The starting design is a 116-residue nanobody modelled against a DUF2513 domain-containing protein from Fibrobacter. It lies across a patch of loops and short strands, using framework residues as well as all three CDRs. The structures and the effects of every replacement come from computation, and none has been measured at the bench.

Target sequence: MERDMDLVREILLDIESVPAGCDWEHKDYGRNEDTVYEHIQIMKQAGLVSGGIHEGSGGRFPVSVKITWNGYEFLDASRDSKVWNSVKQKAMDSGVSLTFDVLLNALKMAAQTLDKLF

Starting nanobody: QVQLQESGGGLVQAGGSLRLSCVASGRTGSIKRSVWFRQAPGKERKFVAAIRGDIPDYAESVKGRFTISRDNAKNTVHLQMNSLKPEDTAVYYCHSYFRDIGRAYWGKGTQVTVSS

Predicted complex (target, then binder):
Amino acid sequence: MERDMDLVREILLDIESVPAGCDWEHKDYGRNEDTVYEHIQIMKQAGLVSGGIHEGSGGRFPVSVKITWNGYEFLDASRDSKVWNSVKQKAMDSGVSLTFDVLLNALKMAAQTLDKLF
Amino acid sequence: QVQLQESGGGLVQAGGSLRLSCVASGRTGSIKRSVWFRQAPGKERKFVAAIRGDIPDYAESVKGRFTISRDNAKNTVHLQMNSLKPEDTAVYYCHSYFRDIGRAYWGKGTQVTVSS
């Protein structure tokens, strides 16, 4: 399954919006349920979220899924849509394979130098 | 806002029974799923039992001893705990998902202590 970085960003924004005392719950992001849960697993492996997914005979549901400090670093760097889209377009144009760490660094650099380039 | 309140915890000897209750208050709408978790001192919070609709699910360590049920009032979930063991000692939390709100809430927890 290919990583969907737009979905990662959408999920992080949604978790951020959850009030204190509540847990994030699965929502329809225009993707099937399996894709969303697989991305939670990848995001956990990348250190962007903590918590997990309970899997049982009655199905899956998220438990205490919260944004980590590194997750906030990524979210803050990707929050501006112009920066986000610009970094994605440059990656597509160059054919460079991006890891989370490389993408995060590219987003931070793009945000710092955006005015200088234009 | 939604509040979840657990009750029915306490001290019991091994082999004994307790019945936990979790009552939801506020403008809740439909409960889609309710879950019991437990947390022993210094350990991670662990799944105990869930009920979605009328379909229960249990952790292997409690299967056959614990029964999760939902009251007809729709605002109360119960955990009947039989044949209690010292390893069942933990704080028990309820966790309920309300479809119309689109969020899950945690209760404050109730202490269960099983002495040998």

Numbering runs sequentially along each chain and follows no antibody scheme. The binder's CDR3 covers a target loop containing the acidic residues D23 and E25. Target D23 takes hydrogen bonds from binder H95 and framework W106, and pairs backbone to backbone with binder A104. Around them, binder Y97 rests on target E25, R103 on target P19 and C22, and Y105 on C22.

The other half of the site runs from target H54 to V63. Here binder V35 lies against target F61, binder F37 and W106 against V63, and binder F47 against H54, while R52 and D57 of CDR2 hydrogen-bond to a glycine-rich target loop at G58 and S57. R33 of CDR1 links the two halves, forming a salt bridge with target E25 and leaning on F61.

The first mutant is R33K, and the prediction places it far below the starting design. Lysine keeps the positive charge, but where arginine bridges target E25 and F61, the mutant has no reliable binding pose at all. Charge alone is apparently insufficient. Arginine's longer reach and flat guanidinium group probably let it serve a carboxylate and an aromatic ring together.

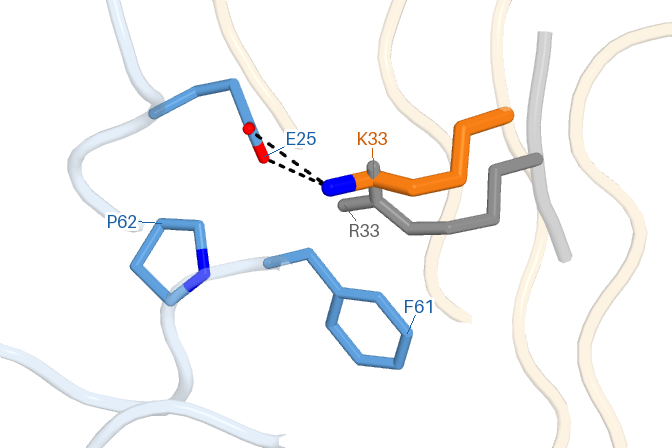
The R33K replacement beside target E25, F61 and P62, with the old side chain in gray, the new one in orange and target residues in blue. Each close-up shows one of several predicted models, with close polar atoms joined by dashes; a bond that most other predictions lack is treated as absent in the text.

The mutant combining R33H and R103W is predicted to bind about as well as the starting design. Binder H33 trades the salt bridge for a hydrogen bond to target E25 and still touches F61, while W103 adds target V18 to the contacts with P19 and C22. Elsewhere the CDR2 contacts shuffle, and binder W106 leaves target V63. A flat, hydrogen-bonding ring may be a passable substitute at 33, or a gain at one position may mask a loss at the other. Neither replacement is kept.

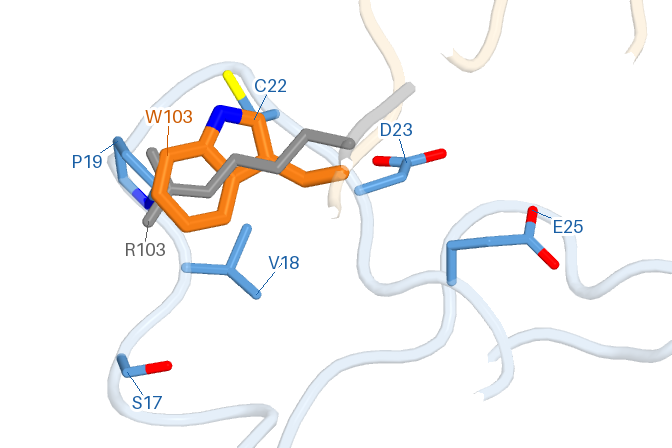
The R103W replacement, with target V18, P19 and C22 among the residues drawn.

A104V is computed to enhance affinity. The binder's backbone hydrogen bond to target D23 survives, and valine now lays its side chain against D23 and E25, which alanine does not do. Binder R52 also gains a hydrogen bond to the backbone of target R60, while D57 loses one to target S57 and W106 loses touch with V63. The likeliest source of the gain is a small branched group filling space beside an existing backbone pairing. This becomes the best design so far.

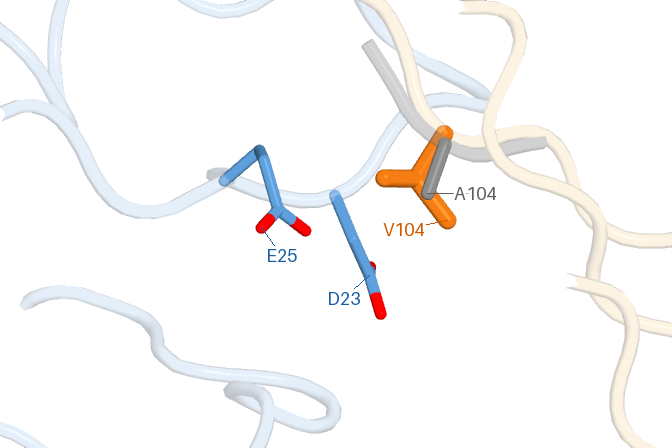
The A104V replacement next to target D23 and E25.

With Y97K, the binder is expected to grip the target about as firmly as the best design so far. Lysine lies against target E25 as tyrosine does, and despite the opposite charges no salt bridge appears. The aromatic ring seems dispensable, but with nothing gained, Y97 stays.

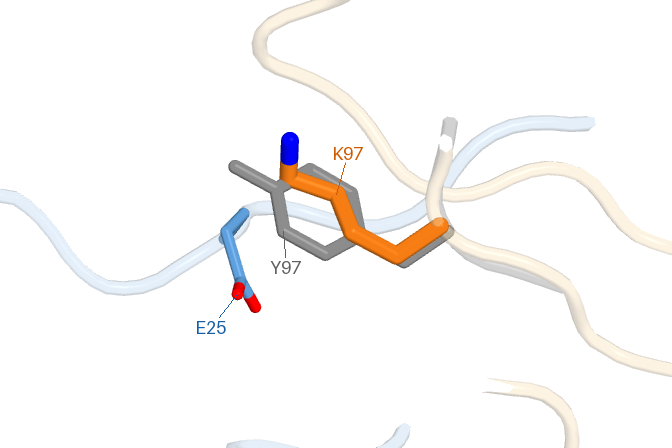
The Y97K replacement next to target E25.

Modelling puts P56F, in CDR2, level with the best design so far. In that design the backbone of binder P56 hydrogen-bonds to target S57, whereas phenylalanine only grazes that residue. The bond appears to be worth little, and the ring finds no real surface to cover. Proline is retained.

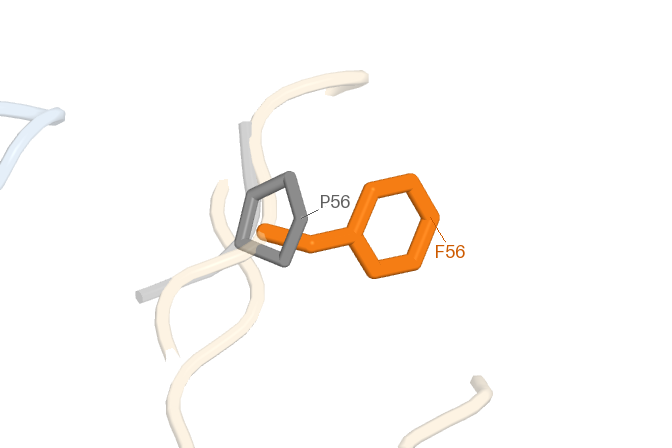
The P56F replacement, with no target residue near enough to be drawn.

The mutant carrying R33G and R52S is predicted to bind far worse, and it cannot be placed on the target with confidence. Glycine removes the side chain that joins target E25 and F61, and serine is probably too short to reach the backbone of target G58 and R60 as R52 does. The earlier sensitivity of binder position 33 makes it a suspect, but this pair does not separate the two effects.

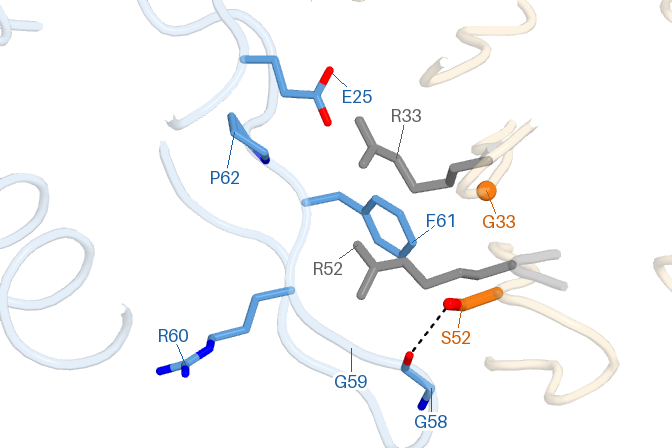
The R33G and R52S replacements with target E25 and the stretch from G58 to P62.

H95D comes out of the calculation as affinity-lowering. Binder H95 hydrogen-bonds to target D23, while aspartate makes no lasting contact with the target. It also puts a carboxylate near another carboxylate, so repulsion plausibly adds to the cost of the missing bond. Histidine stays.

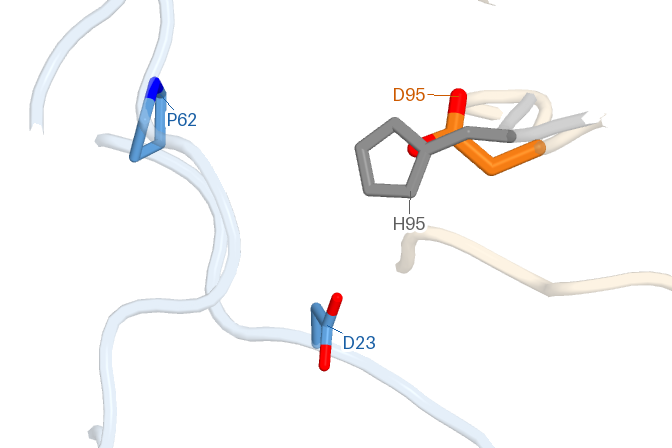
The H95D replacement near target D23 and P62.

With V35F, the binder's predicted grip is far weaker. Valine sits against target F61, and with phenylalanine in its place no convincing complex forms. Pairing two aromatic rings can look attractive, but they need room, and the space under F61 probably fits only something compact.

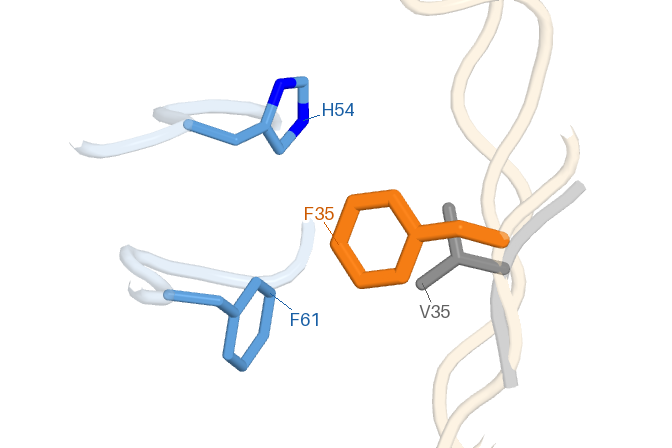
The V35F replacement with target H54 and F61.

Taken together, Y97K and V104F fall far below the best design so far in the prediction. The pose becomes too uncertain to say what happens to the contacts with target D23 and E25. Since Y97K alone is neutral in this same background, the damage points to V104F, by itself or in combination. A ring at binder position 104 may hold the two backbones too far apart to pair.

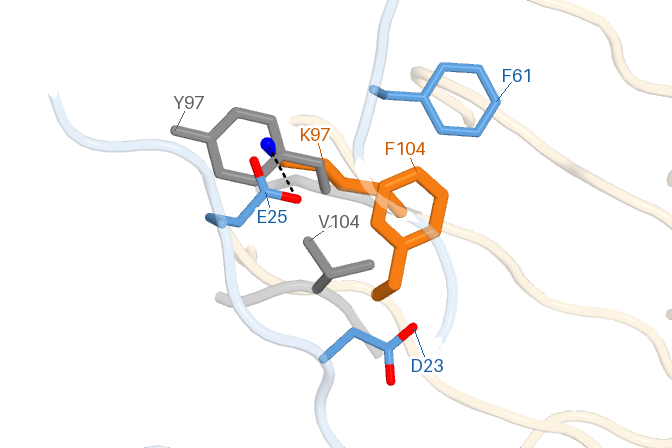
The Y97K and V104F replacements with target D23, E25 and F61.

The R52L mutant is expected to bind about as well as the best design so far. Arginine's hydrogen bonds to the backbone of target G58 and R60 give way to a simple contact between leucine and G58. Neither those bonds nor the charge seems essential, at least when a sizeable side chain still meets the loop. R52 is left in place.

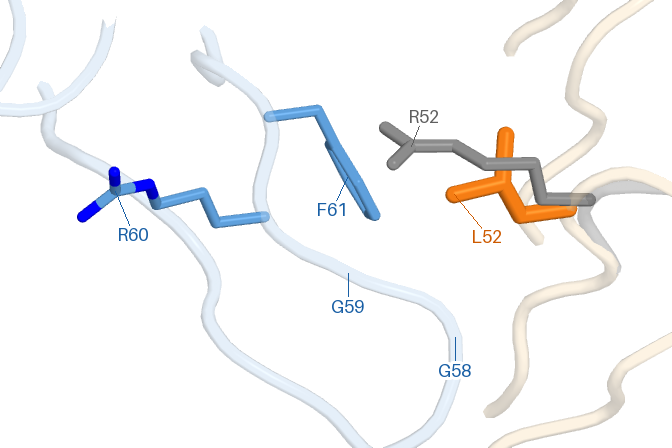
The R52L replacement alongside target G58, G59, R60 and F61.

D57E is predicted to raise affinity. In the best design so far, binder D57 hydrogen-bonds to target H54 and rests on G56, and glutamate does just the same. Elsewhere binder W106 regains target V63, while binder A50 loses its contact with F61 and P56 its backbone bond to S57. The extra methylene may let the nanobody settle more comfortably, but the contacts offer no clear explanation. D57E joins A104V in the best design so far.

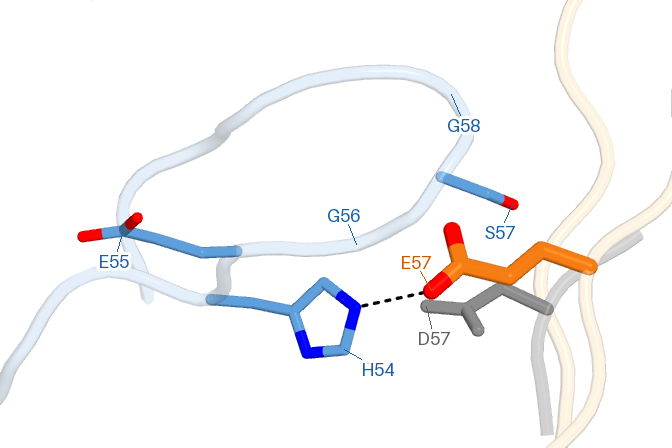
The D57E replacement with the target stretch from H54 to G58.

With R33E, the modelled hold on the target is far poorer, and no trustworthy pose remains. The replacement puts a negative charge where arginine forms its salt bridge with target E25. An attraction presumably becomes a repulsion, and a carboxylate is also a poor partner for the face of target F61.

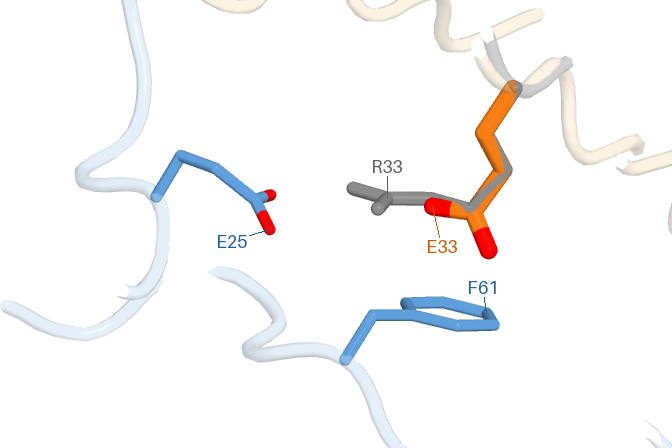
The R33E replacement, laid onto the earlier design's pose, with target E25 and F61.

The calculation ranks V104H far below the best design so far. Valine's backbone pairing and close fit against target D23 and E25 are replaced by a complex with no well-defined arrangement. Histidine is polar and phenylalanine is not, yet mutants carrying either fare badly, which suggests that the trouble at binder position 104 is the bulk of a ring.

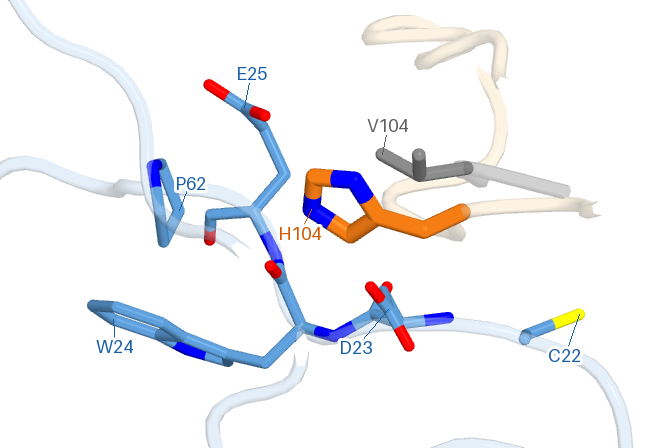
The V104H replacement, laid onto the earlier design's pose, with target C22 to E25 and P62.

The V35M mutant is predicted to bind far worse. Methionine keeps the contact with target F61 and even reaches H54, so the contacts alone do not account for the drop. Read alongside V35F, it suggests that a larger side chain crowds this part of the interface. Touching more of the target need not mean fitting it better.

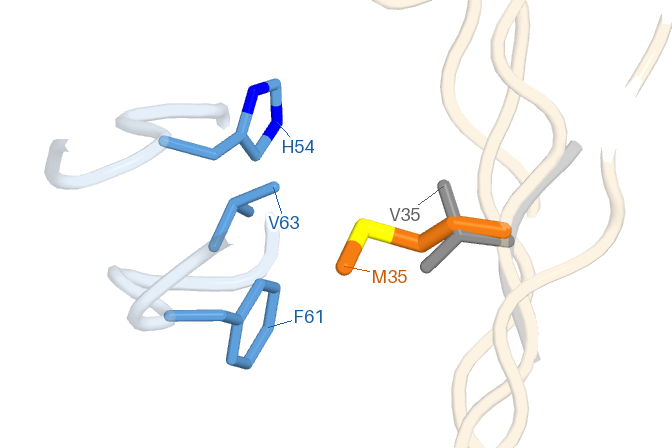
The V35M replacement among target H54, F61 and V63.

Y105G is computed to lower affinity sharply. Binder Y105 lies against target C22, and without it the nanobody finds no dependable seat. Glycine both removes that surface and loosens the backbone between binder V104 and W106, each of which hydrogen-bonds to target D23. Either effect could be responsible.

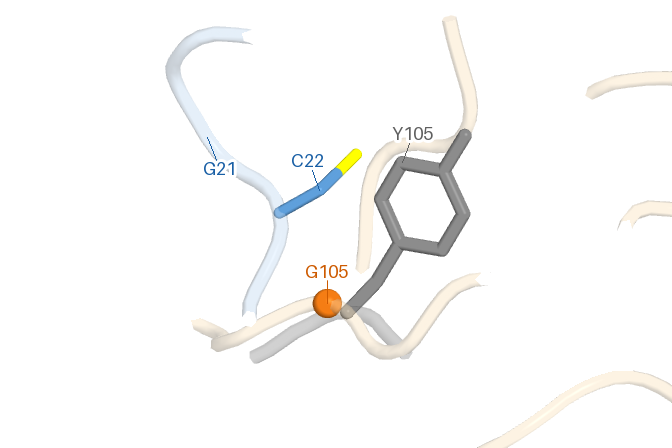
The Y105G replacement beside target G21 and C22.

With Y97K and R103V together, the binder is predicted to grip the target better. Binder K97 again rests on target E25. V103 keeps the contact with target C22 and touches V18 in place of P19, while binder V104 stops packing against D23 but retains its backbone bond. A compact nonpolar group may suit this hydrophobic edge better than arginine does. Y97K was neutral in an earlier background, which hints at R103V, but that replacement is never tested alone, so the gain belongs to the pair. Both enter the best design so far.

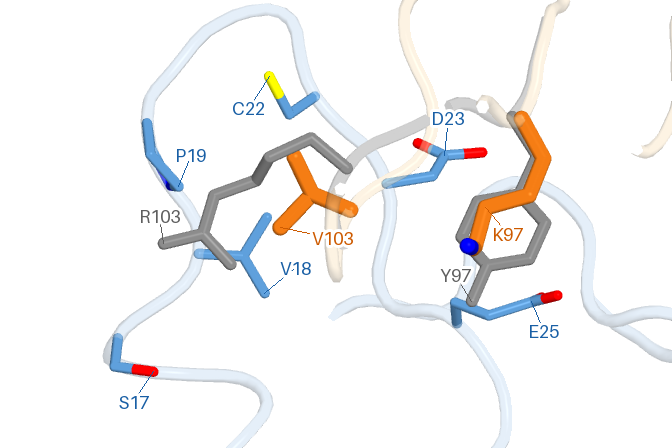
The Y97K and R103V replacements, with target V18, P19, C22 and E25 among the residues drawn.

The prediction for R99K is level with the best design so far. Neither arginine nor lysine at this CDR3 position makes a persistent contact with the target, which fits the lack of effect. Binder R52 loses its packing against target G58 and G59 at no evident cost, and the replacement is not kept.

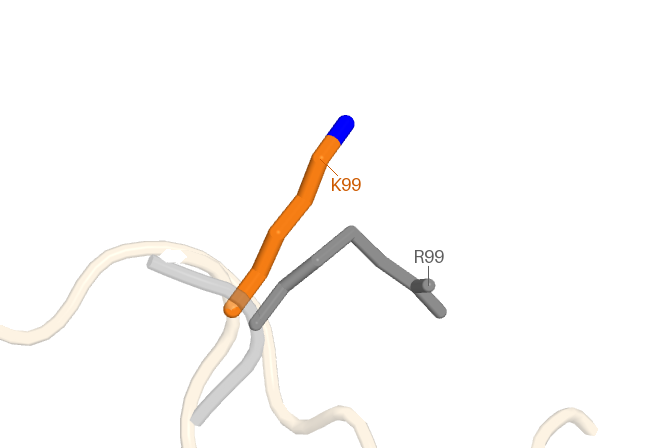
The R99K replacement, with no target residue close enough to be shown.

The best design overall carries D57E, Y97K, R103V and A104V. It is predicted to bind far better than the starting nanobody, although confidence in its modelled interface is only moderate.

Final nanobody: QVQLQESGGGLVQAGGSLRLSCVASGRTGSIKRSVWFRQAPGKERKFVAAIRGDIPEYAESVKGRFTISRDNAKNTVHLQMNSLKPEDTAVYYCHSKFRDIGVVYWGKGTQVTVSS

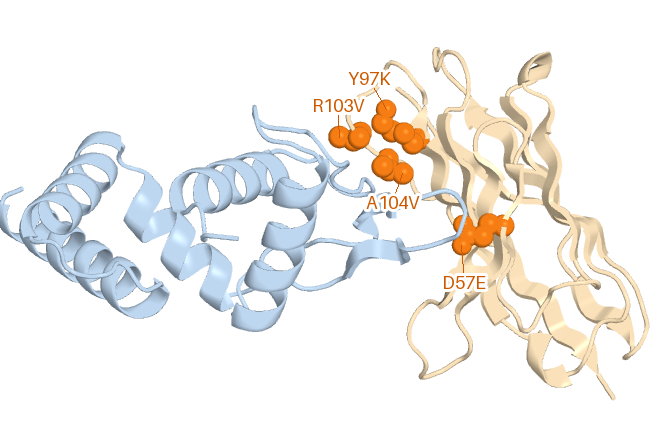
The whole final complex, with the target in pale blue, the binder in pale orange and the side chains that differ from the start as orange spheres.

The predictions favor a binder that holds the target's acidic loop and its F61 surface at once. Arginine at binder position 33 does this by spanning target E25 and F61, and histidine is the only alternative tolerated, seen only together with R103W. Around target D23, the favored arrangement is histidine at 95, valine at 104 with its backbone paired to the target, and tyrosine at 105 against target C22. Position 35 does best with a compact valine. Framework F37, F47 and W106 supply aromatic contacts with target V63 and H54, though they are never varied.

The edges of the binder's interface allow more freedom. The models prefer glutamate to aspartate at 57, facing target H54, and favor valine at 103, against target V18 and C22, in company with lysine at 97. The single replacements at 52, 56 and 99 make little difference. What the predictions argue against is an acidic residue at 33 or 95 opposite the target's carboxylates, lysine as a stand-in for R33, a larger side chain at 35, a ring at 104, and stripping Y105 back to glycine.